User: The target is the Type-1 secretion protein from Salmonella enterica.

Target sequence: MVTTHDVLFTGTIESNFALKPQNDRGRVLKALHLANCGFILQHPMGLKFPVNFMAKNLSSGQQQQLLLARSLSSNASVFLWDEPTSNLDENTEKQIFDNLDEFIHGKTLIMVTHRRYLIKYFDRVLVMKGGKIIRDCSPDKLLM

Starting nanobody, numbered sequentially along the chain: EVQLVESGGGLVQAGGSLRLSCVASGIKFADSFLAWYRQPPGNERDWVATIFESSITLADSVKGRFTVSRDNAKNTLYLQMNSLEPEDTATYYCWDYREEIWGQGTLVTVSS

All structures and binding effects here are computed estimates, untested by experiment.

Give me a call on the binder changes F to L at position 33 and I to Q at position 56: keep, cut, or indifferent? F33 in CDR1 touches target L29, H33 and L41, while I56 in CDR2 has no steady contact.

Advisor: Keep; predicted binding improves, making this the current lead. L33 touches the same three residues, and the backbone of Q56 hydrogen-bonds to target Q95. The pose shifts, trading some contacts for others: binder T50 meets target H33 and binder S54 bonds to target E102, while binder Y97 loses its bond to target L41. Neither change can be credited alone.

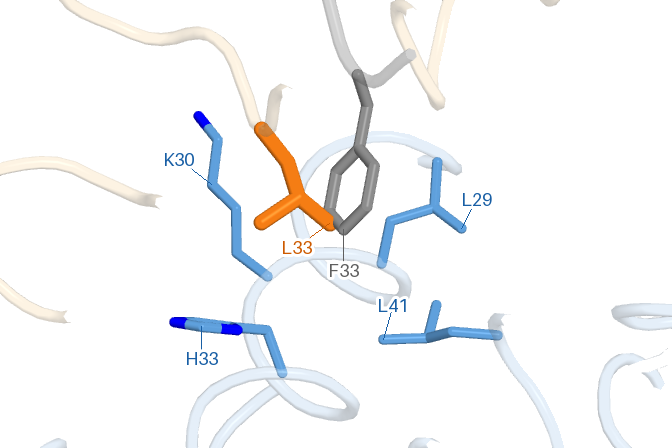
F to L at position 33, with the old side chain gray, the new one orange, and target L29, K30, H33 and L41 blue. Throughout, dashed lines are the polar contacts of just the one model drawn; the text counts only contacts that most of the models share.

User: R98 in CDR3 forms a salt bridge with target D24 and a backbone hydrogen bond to R25. If the binder carried R to L at position 98, would binding get stronger?

Advisor: Yes, it is predicted to strengthen, and this becomes the current lead. L98 keeps the backbone bond and rests against target R25 and L29. Nonpolar packing probably suits this spot better than a positive charge beside R25.

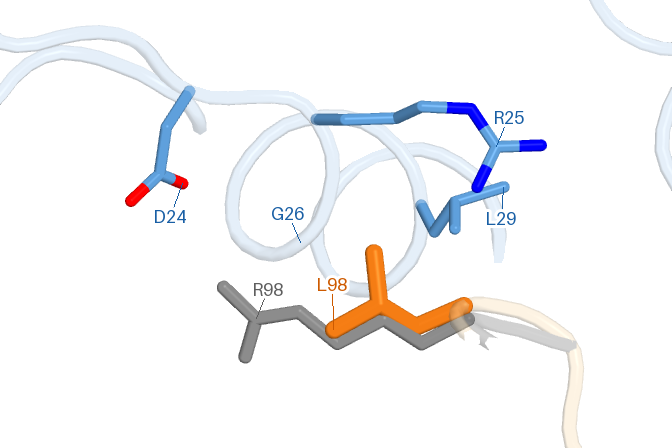
R to L at position 98, with target D24, R25, G26 and L29.

User: Binder Y97 lies against target L29 and L41. Is binding better with Y to M at position 97?

Advisor: No, it is predicted to be far worse, so Y97 stays. No reliable pose emerges. A flexible methionine may be a poor substitute for a broad ring against these leucines.

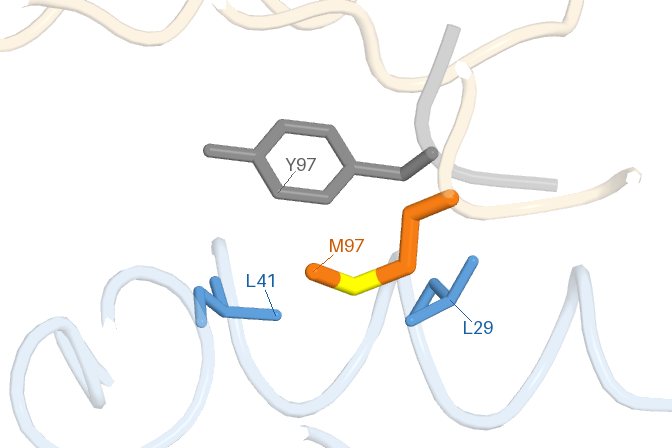
Y to M at position 97, with target L29 and L41.

User: Binder S55 hydrogen-bonds to target H33 and touches N99. What happens with S to Q at position 55?

Advisor: Binding likely drops sharply, and the mutant cannot be placed with confidence. Glutamine may be too long for the space where serine makes its bond.

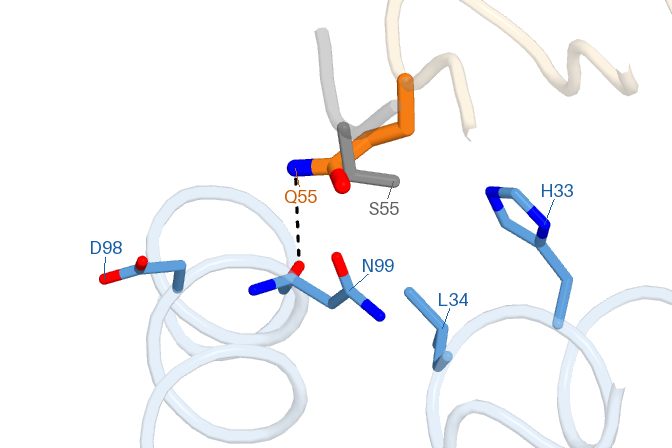
S to Q at position 55, with target H33, L34, D98 and N99.

User: Binder T57 touches target Q95. Keep, cut, or indifferent on T to D at position 57?

Advisor: Cut; modeled binding worsens greatly, with no dependable pose. Partly burying a negative charge without a countercharge could be the cost.

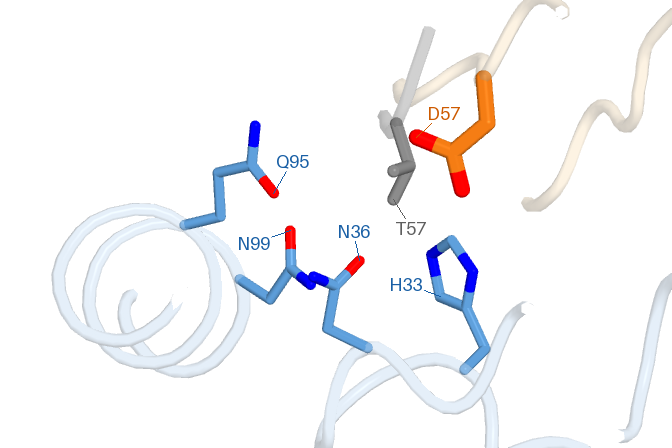
T to D at position 57, with target H33, N36, Q95 and N99.

User: Binder F52 sits against target K30 and H33. Would F to Y at position 52 strengthen binding?

Advisor: Yes, stronger binding is predicted, and Y52 joins the current lead. The ring keeps both partners, and binder L98 gains contact with target G26. The added hydroxyl shows no new bond, so the contacts do not clearly explain the gain.

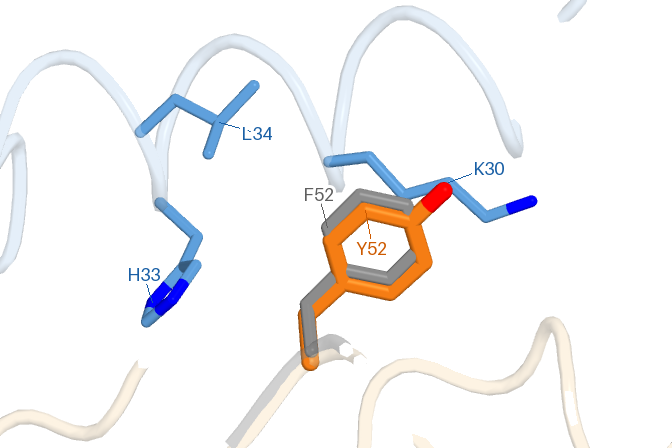
F to Y at position 52, with target K30, H33 and L34.

User: Does the binder do better with S to D at position 32 and L to V at position 34? Neither original residue touches the target steadily.

Advisor: No, predicted binding is worse. D32 only grazes target K30, and V34 makes no steady contact. Packing is rearranged, and K30 loses both its salt bridge with binder D31 and its contact with binder L33. The pair may disturb how CDR1 meets that lysine.

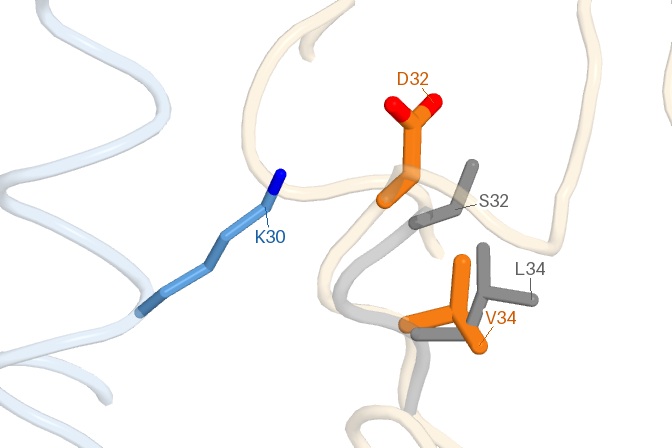
S to D at position 32 and L to V at position 34, with target K30.

User: Binder K28 has no steady contact, and T57 touches target Q95. What happens with K to T at position 28 plus T to N at position 57?

Advisor: Binding likely goes up, and both changes enter the current lead. T28 has no steady partner either, but N57 nestles against target H33 and hydrogen-bonds to its backbone and side chain, as well as to Q95 and N99. An amide both donates and accepts hydrogen bonds, making N57 the plausible contributor, though this pair cannot establish that.

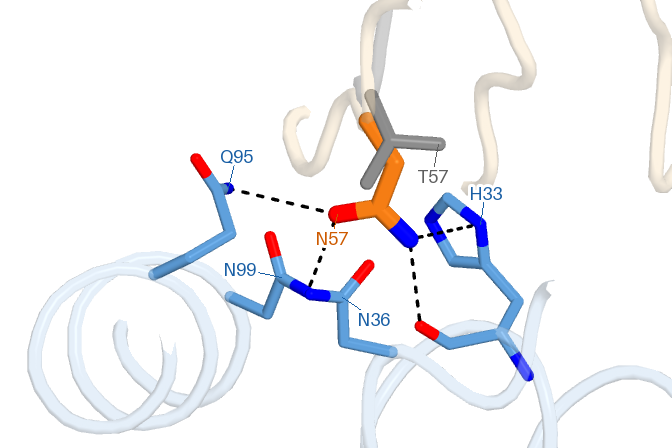
T to N at position 57, with target H33, N36, Q95 and N99.

User: Binder L33 now touches target L29, K30 and H33. Your call on L to T at position 33: keep, cut, or indifferent?

Advisor: Cut; computed binding is far weaker, and the pose is uncertain. Threonine is probably too short and polar to cover this patch.

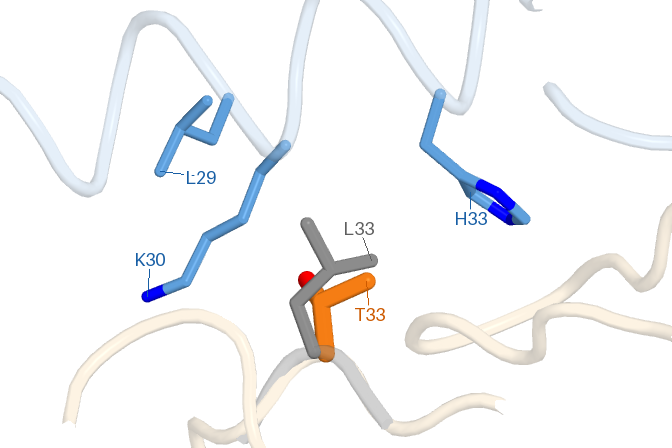
L to T at position 33, overlaid on the earlier design's pose, with target L29, K30 and H33.

User: Binder Q56 bonds to target Q95 through its backbone. Would Q to H at position 56 make binding stronger?

Advisor: No, it is expected to stay about the same, so the current lead keeps Q56. H56 makes the same backbone bond, which presumably depends little on the side chain.

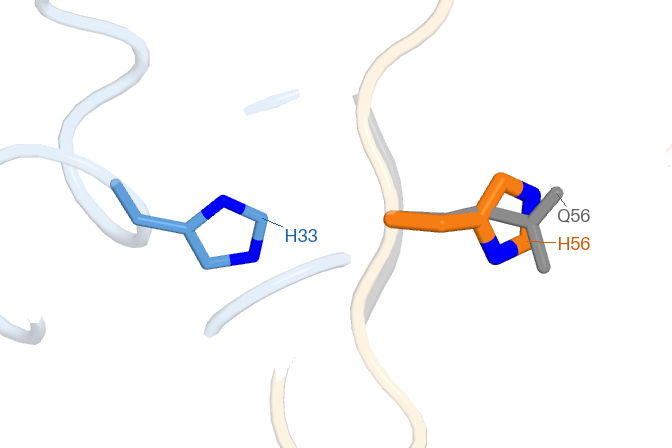
Q to H at position 56, with target H33.

User: Binder T50 rests against target H33. Is binding better with T to V at position 50?

Advisor: No, the prediction is far worse. V50 still touches H33, but binder N57 loses its packing and side-chain bond there and turns toward target N36 and Q95. Binder L33 also loses target K30. Valine is nearly the size of threonine, so the hydroxyl may help position the neighboring polar network.

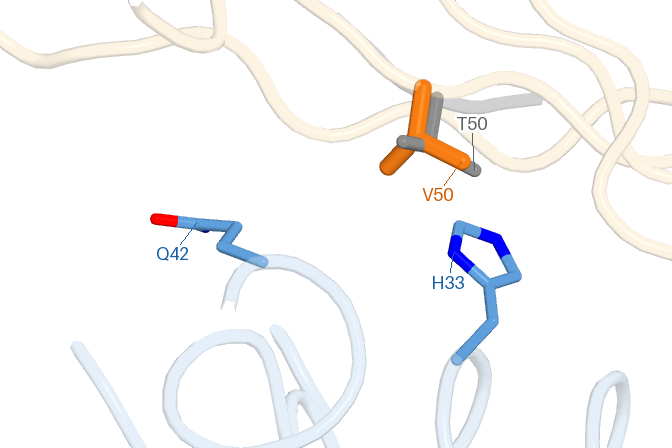
T to V at position 50, with target H33 and Q42.

User: Binder N57 bonds to target H33, Q95 and N99, while binder L98 touches target G26 and bonds through its backbone to R25. What happens with N to Y at position 57 and L to V at position 98?

Advisor: Binding likely falls steeply, and no trustworthy pose appears. Tyrosine may crowd the polar site, or valine may fit poorly near G26; their effects cannot be separated.

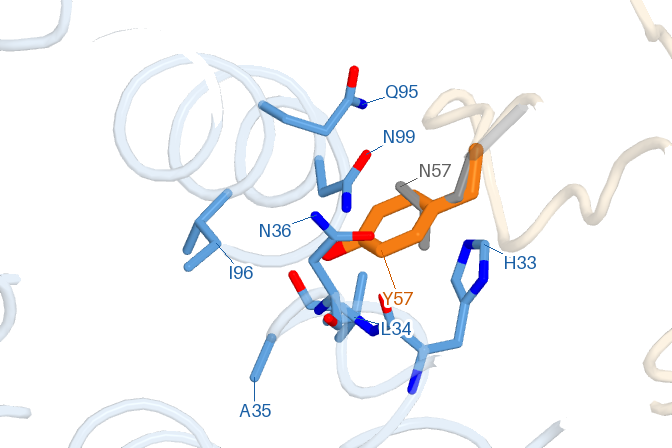
N to Y at position 57, overlaid on the earlier design's pose, with target residues including H33, N36, Q95 and N99.

User: Keep, cut, or indifferent on N to T at position 57 alone, replacing that same hydrogen-bonding asparagine?

Advisor: Cut; predicted binding worsens. T57 merely touches target Q95, and binder S55 and Y97 lose hydrogen bonds too. Because T28 remains, this isolates the benefit of N57, which probably comes from its bond network.

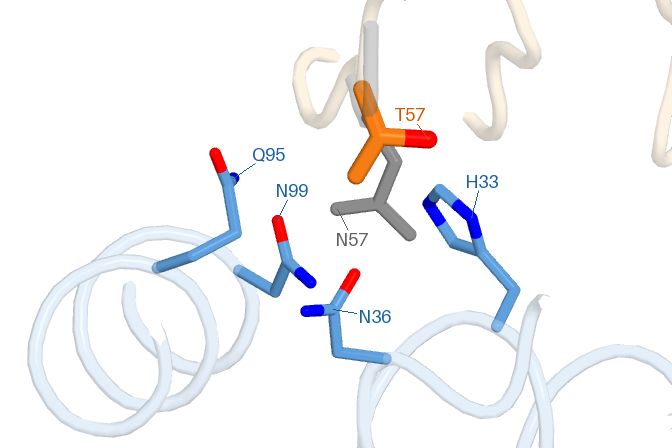
N to T at position 57, with target H33, N36, Q95 and N99.

User: If the binder carried L to P at position 33, where leucine meets target L29, K30 and H33, would binding get stronger?

Advisor: No, it is predicted to weaken greatly, with no settled pose. Proline offers less reach and may distort the backbone of CDR1.

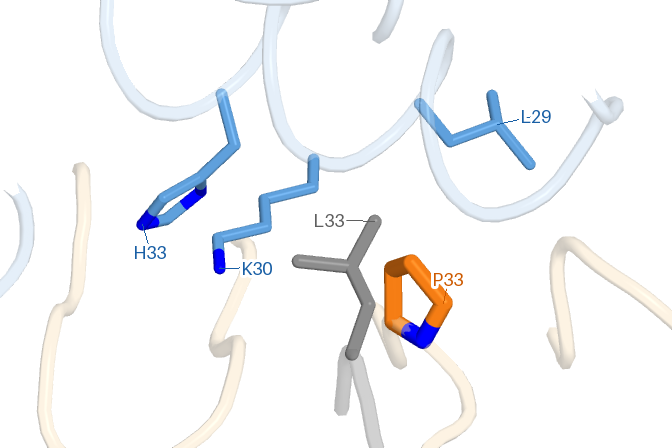
L to P at position 33, with target L29, K30 and H33.

User: Does the binder do better against those same three residues with L to Y at position 33?

Advisor: No, modeled binding is far worse, again without a reliable pose. The starting design accommodates phenylalanine, so a ring alone is an incomplete explanation. The extra hydroxyl, or tighter space in the shifted pose, may be responsible.

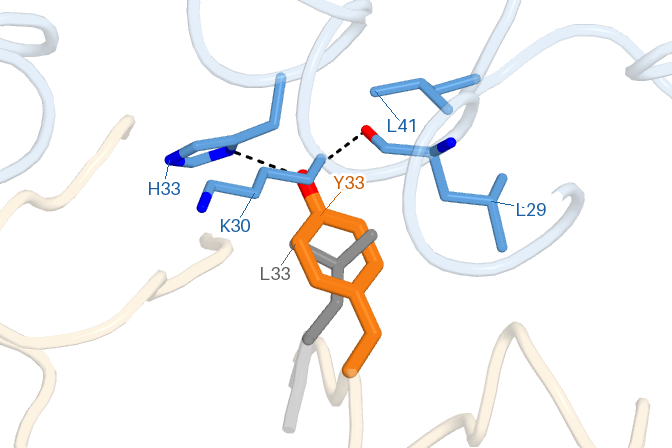
L to Y at position 33, with target L29, K30, H33 and L41.

User: Binder T50 and N57 both touch target H33, and N57 also bonds to target Q95 and N99. What happens with T to H at position 50 and N to L at position 57?

Advisor: Binding likely goes far down, and the binder's placement is uncertain. Leucine cannot make the amide's hydrogen bonds, and histidine may crowd target H33. Either could contribute.

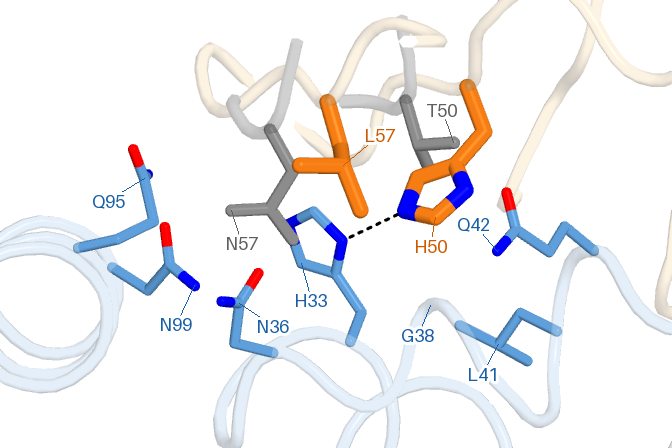
N to L at position 57 and T to H at position 50, with target residues including H33, Q42, Q95 and N99.

User: Binder S54 bonds to target E102 through both backbone and side chain, and N57 has its three polar partners. Keep, cut, or indifferent on S to N at position 54 with N to Q at position 57?

Advisor: Cut; computed binding worsens greatly. N54 keeps a bond to E102 but loses the backbone one. Q57 bonds to target N36 and the backbone of H33, but lacks the bonds to the H33 side chain, Q95 and N99. Longer side chains may misalign these polar contacts, though neither change is isolated.

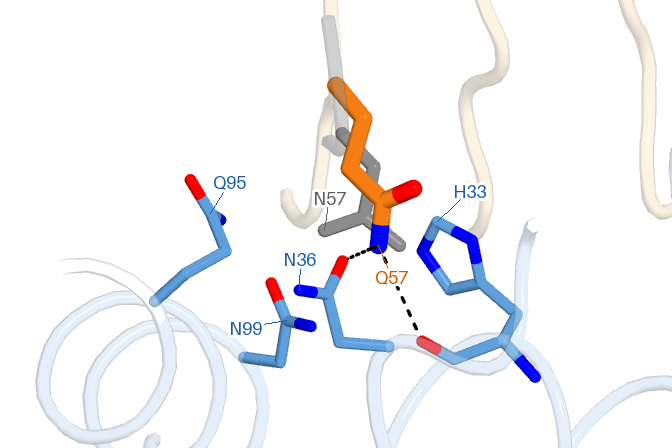
N to Q at position 57, with target H33, N36, Q95 and N99.

User: Binder I51 just brushes target H33, and Y52 lies against target K30 and H33. Would I to V at position 51 with Y to R at position 52 strengthen binding?

Advisor: No, it is expected to weaken sharply, with no convincing pose. Arginine removes the ring and brings a positive charge near K30, a plausible penalty, but V51 may share the blame.

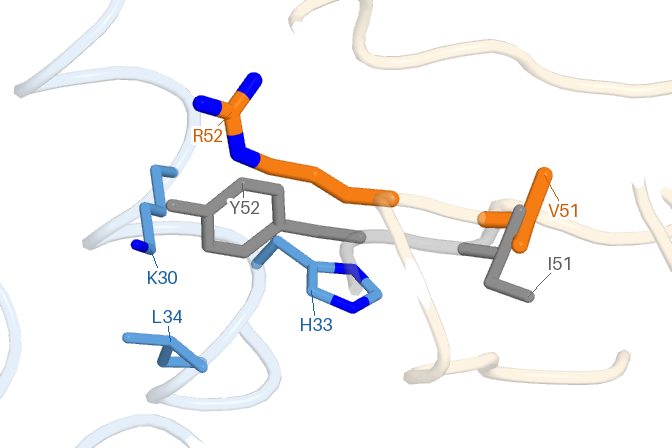
Y to R at position 52 and I to V at position 51, with target K30, H33 and L34.

User: Which design comes out best overall?

Advisor: The current lead, which is predicted to bind far better than the start: EVQLVESGGGLVQAGGSLRLSCVASGITFADSLLAWYRQPPGNERDWVATIYESSQNLADSVKGRFTVSRDNAKNTLYLQMNSLEPEDTATYYCWDYLEEIWGQGTLVTVSS

It carries K to T at position 28, F to L at 33, F to Y at 52, I to Q at 56, T to N at 57 and R to L at 98. Its interface is modeled with confidence.

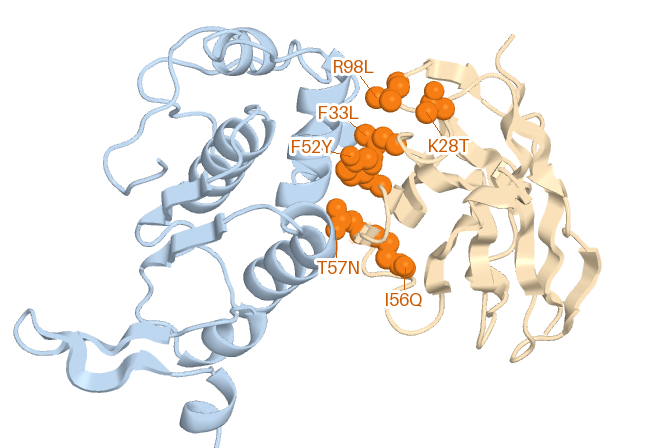
The final complex, with the target pale blue, the binder pale orange, and side chains that differ from the start as orange spheres.

User: What does this target want from a binder?

Advisor: The predictions favor surrounding target H33 with closely fitted side chains. On the binder, that means a medium-sized nonpolar leucine at 33, threonine with its hydroxyl at 50, a tyrosine ring at 52, a small serine at 55, and asparagine at 57 to link target H33, Q95 and N99.

In CDR3, they favor an aromatic Y97 against target L41 and Q42, and leucine over arginine at 98, beside target R25 and G26. Around the edges, binder D31 and E100 form salt bridges with target K30 and R25, and binder S54 bonds to target E102, though none of these is changed alone. Position 56 works through its backbone and accepts glutamine or histidine.

The predictions disfavor threonine, proline or tyrosine at 33, valine at 50, a longer side chain at 55, aspartate or threonine at 57, and methionine at 97. Paired changes also caution against more bulk at 57, a positive charge at 52, and disturbing the contacts between CDR1 and target K30.